Side-chain substitutions in a minibinder against a PrcB C-terminal domain protein

The target is a PrcB C-terminal domain-containing protein from Natronocella acetinitrilica. Its site is a patch of beta strands and adjoining loops, approached by a helical binder of 64 residues. All structures and outcomes here come from computation, and none is measured in an assay.

Target sequence: MTNSKVPVEVLQSSAHCETTEAGYALRLAVDQAGFNDLARVARTGGSTTVLTEGQDVGVLVAMGERPTGGYALELAADEAVVEGAVATLVVTVMEPGPHDMVTMALTTPCLLLRVLGDNFDTVRAVDAAGNELARRSVPRHGGN

Starting binder: NLSAFEREVRALIAVKLADYRQEGGDPEDIAYIQQLIRDGVSPVVIFLALLPIIEEHERRRAQQ

A model of the two together, with the target as the first chain:
Amino acid sequence: MTNSKVPVEVLQSSAHCETTEAGYALRLAVDQAGFNDLARVARTGGSTTVLTEGQDVGVLVAMGERPTGGYALELAADEAVVEGAVATLVVTVMEPGPHDMVTMALTTPCLLLRVLGDNFDTVRAVDAAGNELARRSVPRHGGN
Amino acid sequence: NLSAFEREVRALIAVKLADYRQEGGDPEDIAYIQQLIRDGVSPVVIFLALLPIIEEHERRRAQQ
Repeated sequence: MTNSKVPVEVLQSSAHCETTEAGYALRLAVDQAGFNDLARVARTGGSTTVLTEGQDVGVLVAMGERPTGGYALELAADEAVVEGAVATLVVTVMEPGPHDMVTMALTTPCLLLRVLGDNFDTVRAVDAAGNELARRSVPRHGGN
Repeated sequence: NLSAFEREVRALIAVKLADYRQEGGDPEDIAYIQQLIRDGVSPVVIFLALLPIIEEHERRRAQQ
């Protein structure tokens, strides 16, 4: 059993991301331009984070469209477990309870993360109960 | 501290269970662990229940 861990930093959590997916999805970025696009989608109000190319991966976890407020994603652990070149992010899925007062408007929640490491070629998100939500290959196709 | 430790154990349980499922783990074992999570059982106790499940699974795969 050979596991390693890489640090994960939460940069933004938003209920109104500019995502179009109906359900869970991942978007990844490995350069500053791609990361700035993720930051715009996550409604950060401008880029303040400098991505270290070759060491950092920007990750946007999209929940998809939801019928009300009260939905969100939270990072469950400050590290991703890396095994077999797969980095696993554990997120807590927040949903409104049957008696919660929520806004009656469509939302598109997402979580913007920075993952510090380069020893993986795939990122996956799982929930706290071990269900895989999404996975995606890291786009390490850079030109000279 | 203890709160950070319990959070880390909970995350590791989720990772190991996801791997077990992807590797063709027994659905009854998966459902059992998920029920312990829903019941709010201590993360350490859940991990201790999960370990022998994973170890037997790995042993079976190594013998194929």

Binder helix 1 makes most of the starting contacts. Its Ala11, Ala14, Val15, Leu17 and Ala18 lie across the target's Val81, Thr88, Val90, Val126, Ala128 and Gly130. Its Asp19, Arg21 and Gln22 meet the target's Arg124, Asn131 and Arg135, while its Glu8 and Lys16 reach the target's Lys5 and Met1. From helix 2, Gln34 hydrogen-bonds to the target's Ala129 and Asn131. Each step alters the parent sequence, meaning the best design so far, and is compared with it.

Step 1. L17R + A18T is a probable large impairment. In the parent, binder Leu17 rests on target Gly130, and Ala18 on Val126 and Gly130. The variant has no reliable placement on the target. Added bulk or polarity may be responsible, but the substitutions cannot be separated here, and neither is kept.

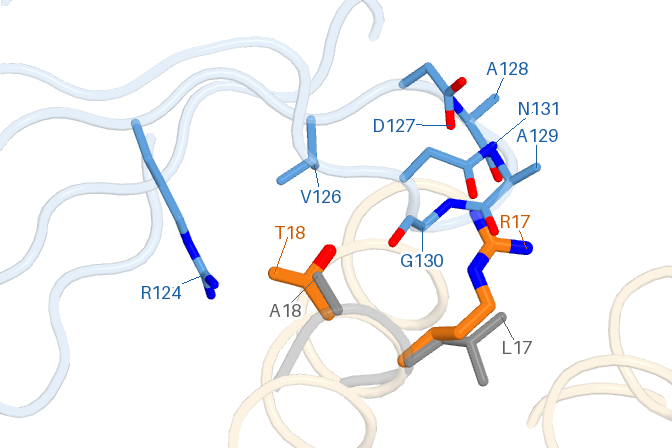
L17R + A18T laid onto the parent's pose near target Val126 and Gly130, with old side chains gray, new ones orange and target residues blue. Only one of the repeated predictions is pictured each time, with dashes for its possible hydrogen bonds; the description keeps to bonds found in a majority of the models.

Step 2. In the computational screen, E58V is predicted to leave binding about unchanged. Binder Glu58, on helix 3, only grazes target Met1, and valine makes no lasting contact. Binder Lys16 gains a salt bridge to target Glu83 without evident benefit. The parent stays.

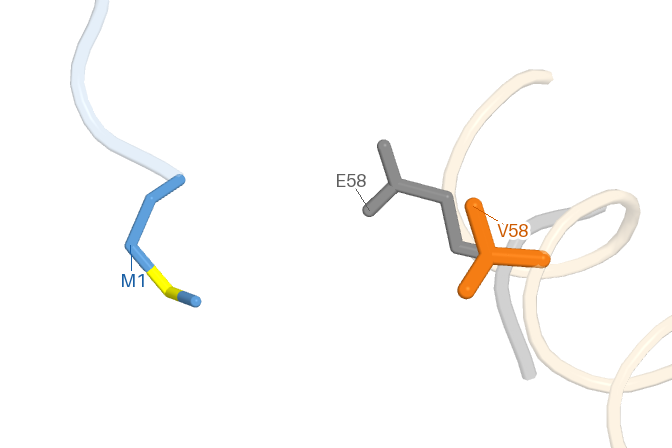
E58V beside target Met1.

Step 3. Under R21K + Q22E, predicted affinity goes up. Binder Lys21 keeps arginine's hydrogen bond to target Asn131. At position 22, glutamine's hydrogen bonds to target Arg124 and Arg135 become salt bridges, although the new acid sits near target Glu132. Charge pairing is a plausible source of the gain, but neither substitution is tested alone. Both enter the parent sequence.

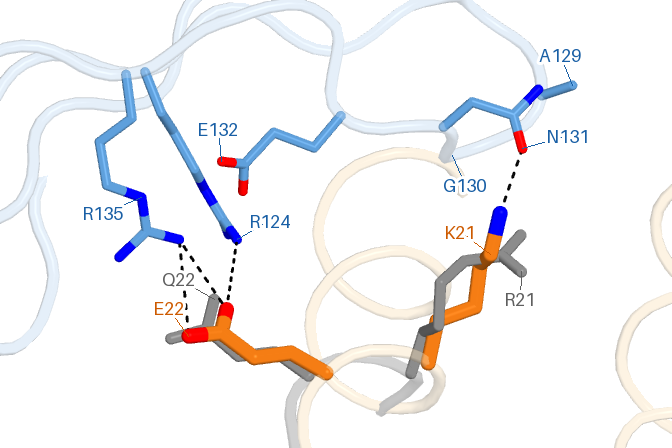
R21K + Q22E with target Arg124, Asn131, Glu132 and Arg135.

Step 4. A14R is a probable large impairment and is dropped. Binder Ala14 sets its methyl group against target Val90 and Ala128, and with arginine the complex can no longer be modelled with confidence. A long, charged side chain probably cannot fit this close, nonpolar contact.

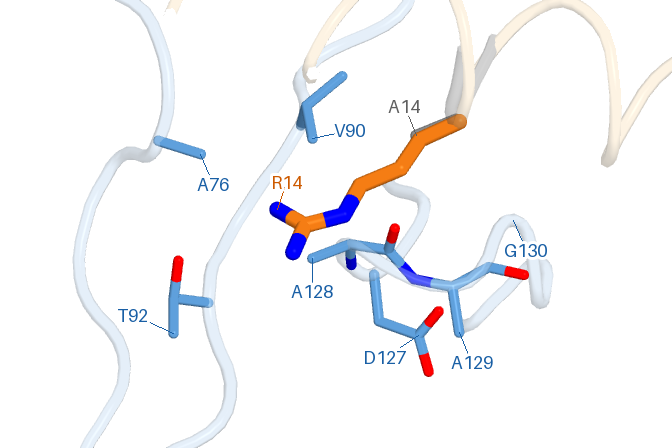
A14R laid onto the parent's pose near target Val90 and Ala128.

Step 5. E22D is predicted to weaken binding. Binder Asp22 still forms salt bridges with target Arg124 and Arg135 and still lies near Glu132, so the contacts do not explain the loss. Being one methylene shorter, aspartate may reach the arginines with poorer geometry. Glu22 stays.

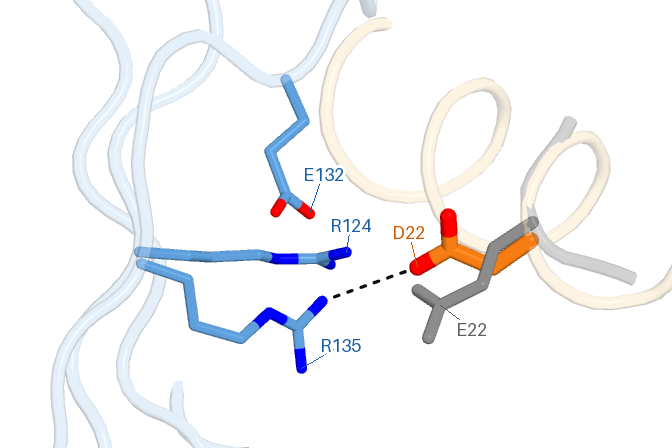
E22D among target Arg124, Glu132 and Arg135.

Step 6. Under L17N, predicted affinity falls sharply. Binder Leu17 now only brushes target Ala129 and Gly130. Asparagine adds a hydrogen bond to the Ala129 backbone, and binder Ile37 comes to rest on that same residue, so the loss is not obvious from the contacts. Leucine may matter for shielding the interface edge or supporting the helix, which asparagine does poorly. Leu17 stays.

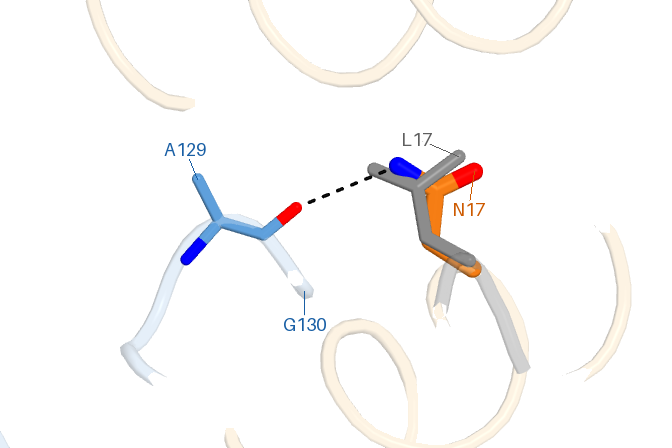
L17N beside target Ala129 and Gly130.

Step 7. A18T, this time alone, is a probable large impairment. Binder Thr18 keeps alanine's contact with target Val126 and Gly130, and both it and Lys21 gain hydrogen bonds to the Gly130 backbone. Binder Gln34, however, loses its bond to target Asn131. The branched side chain may crowd a spot sized for a methyl group, which could also have contributed in step 1. Ala18 stays.

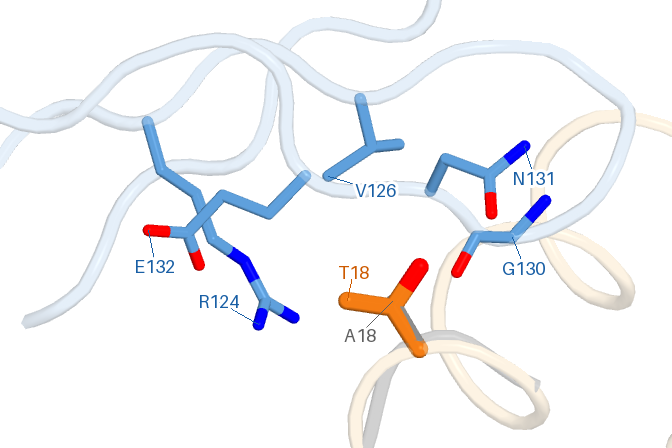
A18T near target Val126, Gly130 and Asn131.

Step 8. In the screen, D19E is predicted to weaken binding greatly. Binder Asp19 forms a salt bridge with target Arg124 while sitting close to the like-charged Glu83. Glutamate loses the bridge and remains near Glu83, so it probably bears the repulsion without the compensation. It is not carried forward.

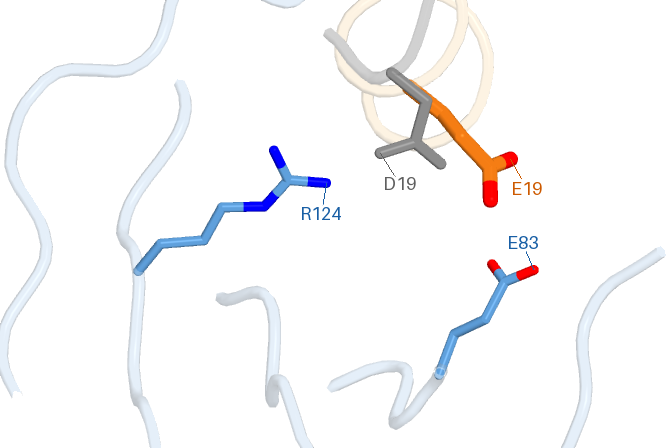
D19E with target Glu83 and Arg124.

Step 9. Under A14E, predicted affinity drops steeply. As with arginine, replacing the binder alanine that faces target Val90 and Ala128 leaves no dependable model of the complex. Since opposite charges fare alike, the likely problem is size or the burial of any charge. Ala14 stays.

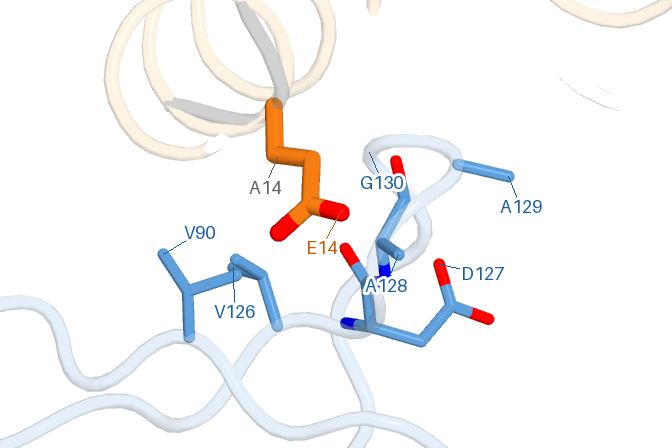
A14E laid onto the parent's pose near target Val90 and Ala128.

Step 10. L17F is a probable impairment. Like leucine, binder Phe17 only skims target Ala129 and Gly130. Binder Lys21 gains backbone hydrogen bonds to those residues and settles against Gly130, while Gln34 loses its bonds to Ala129 and Asn131. The ring may disturb this polar arrangement, though its nonpolar character could explain why it costs less than asparagine. The parent stays.

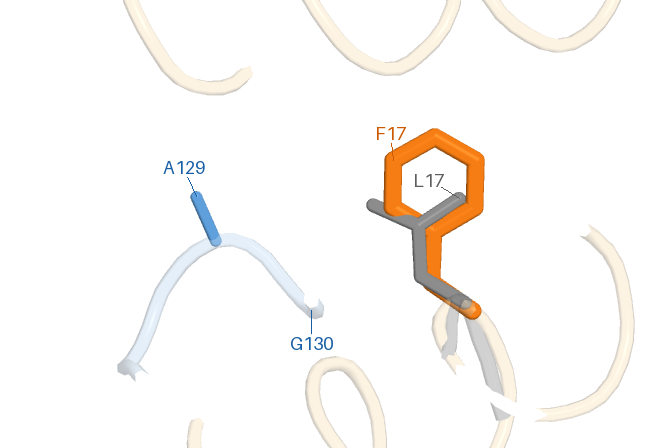
L17F beside target Ala129 and Gly130.

Step 11. E22D + I30T is predicted to weaken binding. Binder Asp22 again keeps the salt bridges to target Arg124 and Arg135, and position 30, on helix 2, has no persistent target contact as either residue. The result resembles E22D alone, so I30T offers no apparent rescue. Neither is kept.

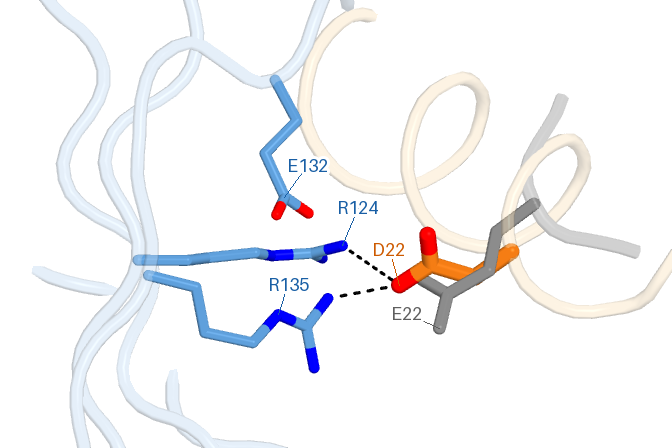
The E22D substitution of this pair, with target Arg124, Glu132 and Arg135.

Step 12. Under V15A + A18S, predicted affinity goes far down. In the parent, binder Val15 covers target Val81 and Thr88, and Ala18 meets Val126 and Gly130. The variant finds no convincing pose. One substitution removes nonpolar surface and the other puts a hydroxyl into a close contact, so either or both could be at fault. Both are dropped.

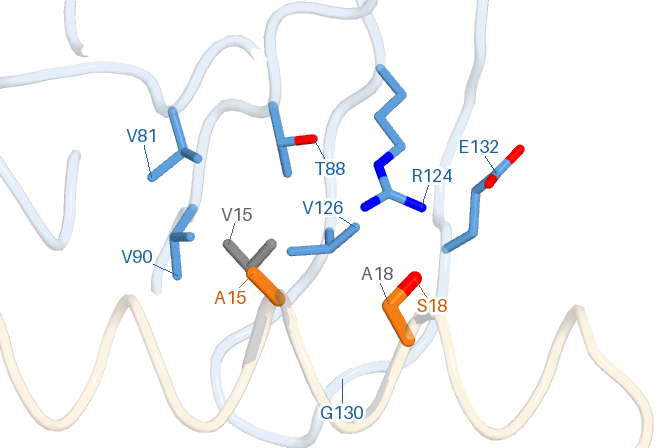
V15A + A18S laid onto the parent's pose near target Val81, Thr88, Val126 and Gly130.

Step 13. N1S is a probable wash. The binder's first residue lies in a loop and makes no sustained contact with the target as asparagine or serine. The parent stays.

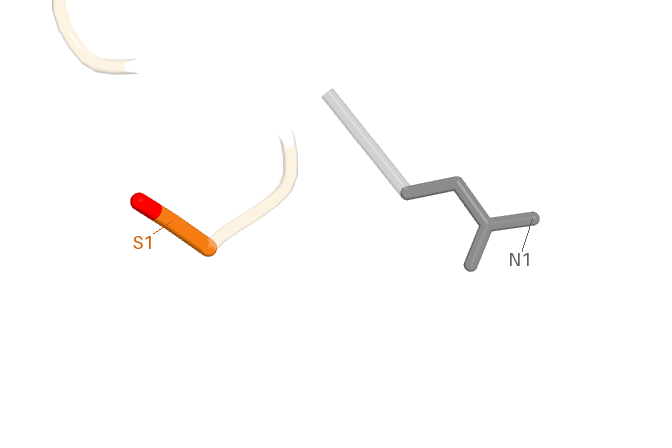
N1S with the old binder laid onto the new pose, and no target residue near enough to draw.

Step 14. In the screen, L17K + E22Q is predicted to weaken binding severely, and the binder's placement becomes uncertain. The pair puts a charge where binder Leu17 borders target Ala129 and Gly130, and removes the charge that pairs with target Arg124 and Arg135. The starting design docks with Gln22, which casts suspicion on Lys17 without isolating it. Neither is kept.

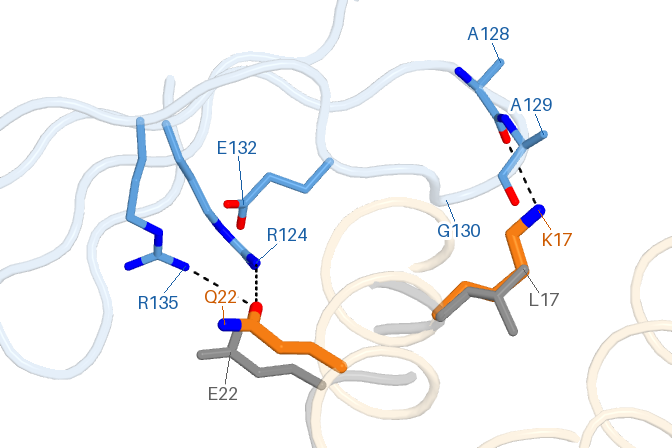
L17K + E22Q near target Arg124, Ala129, Gly130 and Arg135.

Step 15. Under Q34M, predicted affinity goes down. Binder Gln34 hydrogen-bonds to the target's Ala129 backbone and to Asn131, whereas methionine only leans on Ala129. Binder Arg10 gains packing and a backbone hydrogen bond at target Ala128, and Lys21 bonds to the Ala129 backbone, but these apparently do not replace the amide's contribution. Gln34 stays.

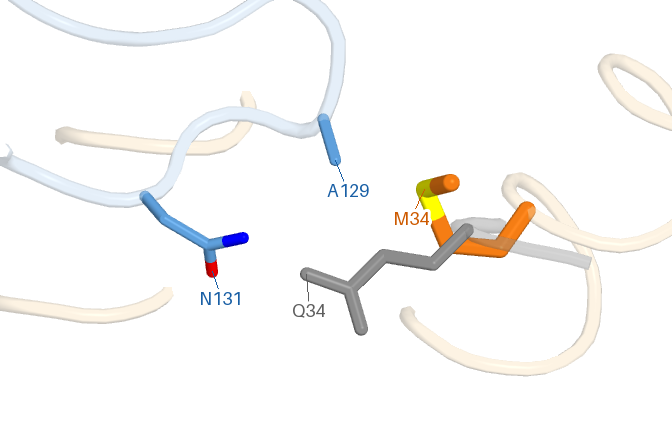
Q34M beside target Ala129 and Asn131.

Step 16. A11V is a probable improvement. Binder Ala11 touches target Val90, and valine keeps that contact while also reaching Ala76. The extra methyl groups probably fill spare room on this nonpolar surface. Val11 joins the parent sequence.

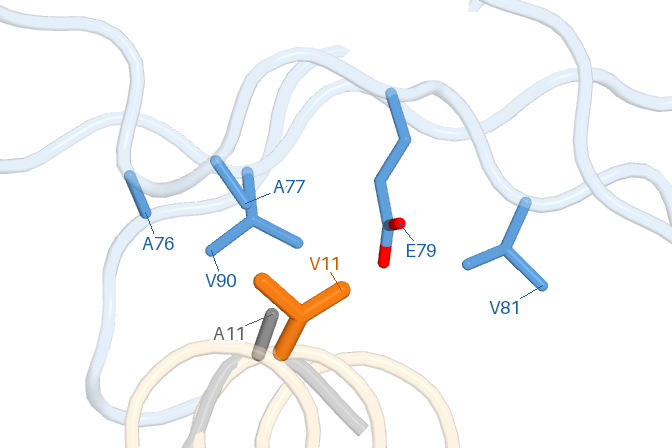
A11V near target Ala76 and Val90.

Step 17. D19T is predicted to strengthen binding. Binder Thr19 gives up aspartate's salt bridge to target Arg124 and instead hydrogen-bonds to both Arg124 and Glu83. Binder Val15 gains contact with Glu83, and Ala18 sits against target Val126. A hydroxyl can both donate and accept hydrogen bonds, so it probably suits these oppositely charged neighbors while avoiding the repulsion that either acid meets. Thr19 is kept.

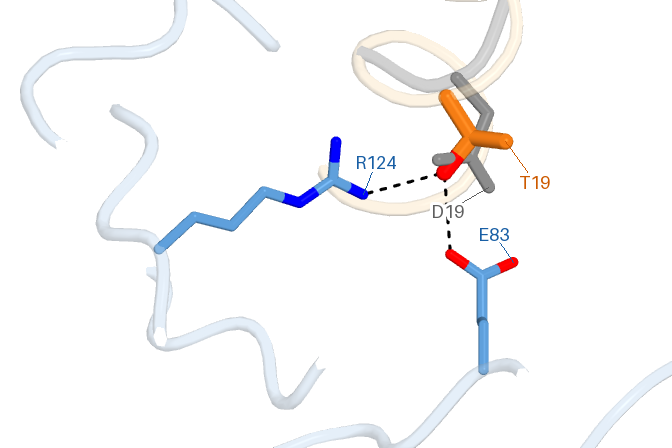
D19T with target Glu83 and Arg124.

The best design overall carries A11V + D19T + R21K + Q22E. It is predicted to bind far better than the start, with a confidently modelled interface.

Final binder: NLSAFEREVRVLIAVKLATYKEEGGDPEDIAYIQQLIRDGVSPVVIFLALLPIIEEHERRRAQQ

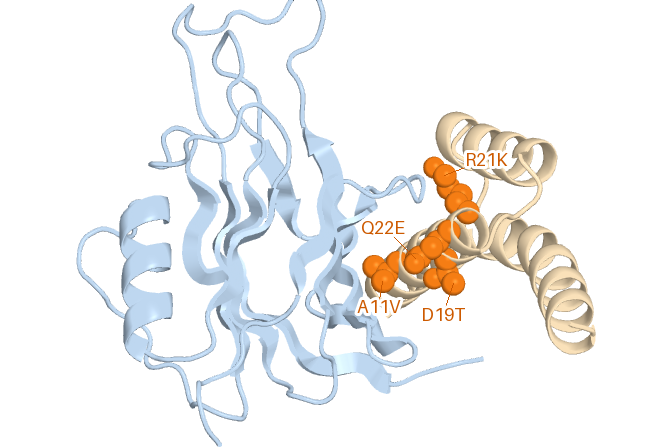
The whole final complex, with the target pale blue, the binder pale orange and side chains that differ from the start as orange spheres.

The predictions favor a closely fitted nonpolar face on binder helix 1. Position 11 benefits from valine against target Ala76 and Val90. Positions 14 and 18 do best as alanine, facing the target's Val90 and Ala128, and its Val126 and Gly130, respectively. Val15 covers target Val81 and Thr88, though its replacement is tested only in a pair. Leucine is preferred at binder position 17 despite little direct contact.

Around that face, the predictions favor polar side chains matched in length and charge. Binder position 19 suits a neutral hydroxyl between target Glu83 and Arg124, and position 22 suits glutamate reaching Arg124 and Arg135. Binder Lys21 and Gln34 hold target Asn131, with Gln34 also bonding to the Ala129 backbone. The final model adds binder Lys16 paired with target Glu83 and Ile37 against Ala129, neither tested by substitution.

The predictions argue against long, charged residues at binder position 14, polar or aromatic ones at 17, threonine at 18, glutamate at 19, aspartate at 22 and loss of the amide at 34. The substitutions at 1 and 58 make little difference. Extra hydrogen bonds to the backbone of the target's Ala128 to Gly130 loop are a poor guide, since several variants gain them and are still predicted to bind more weakly.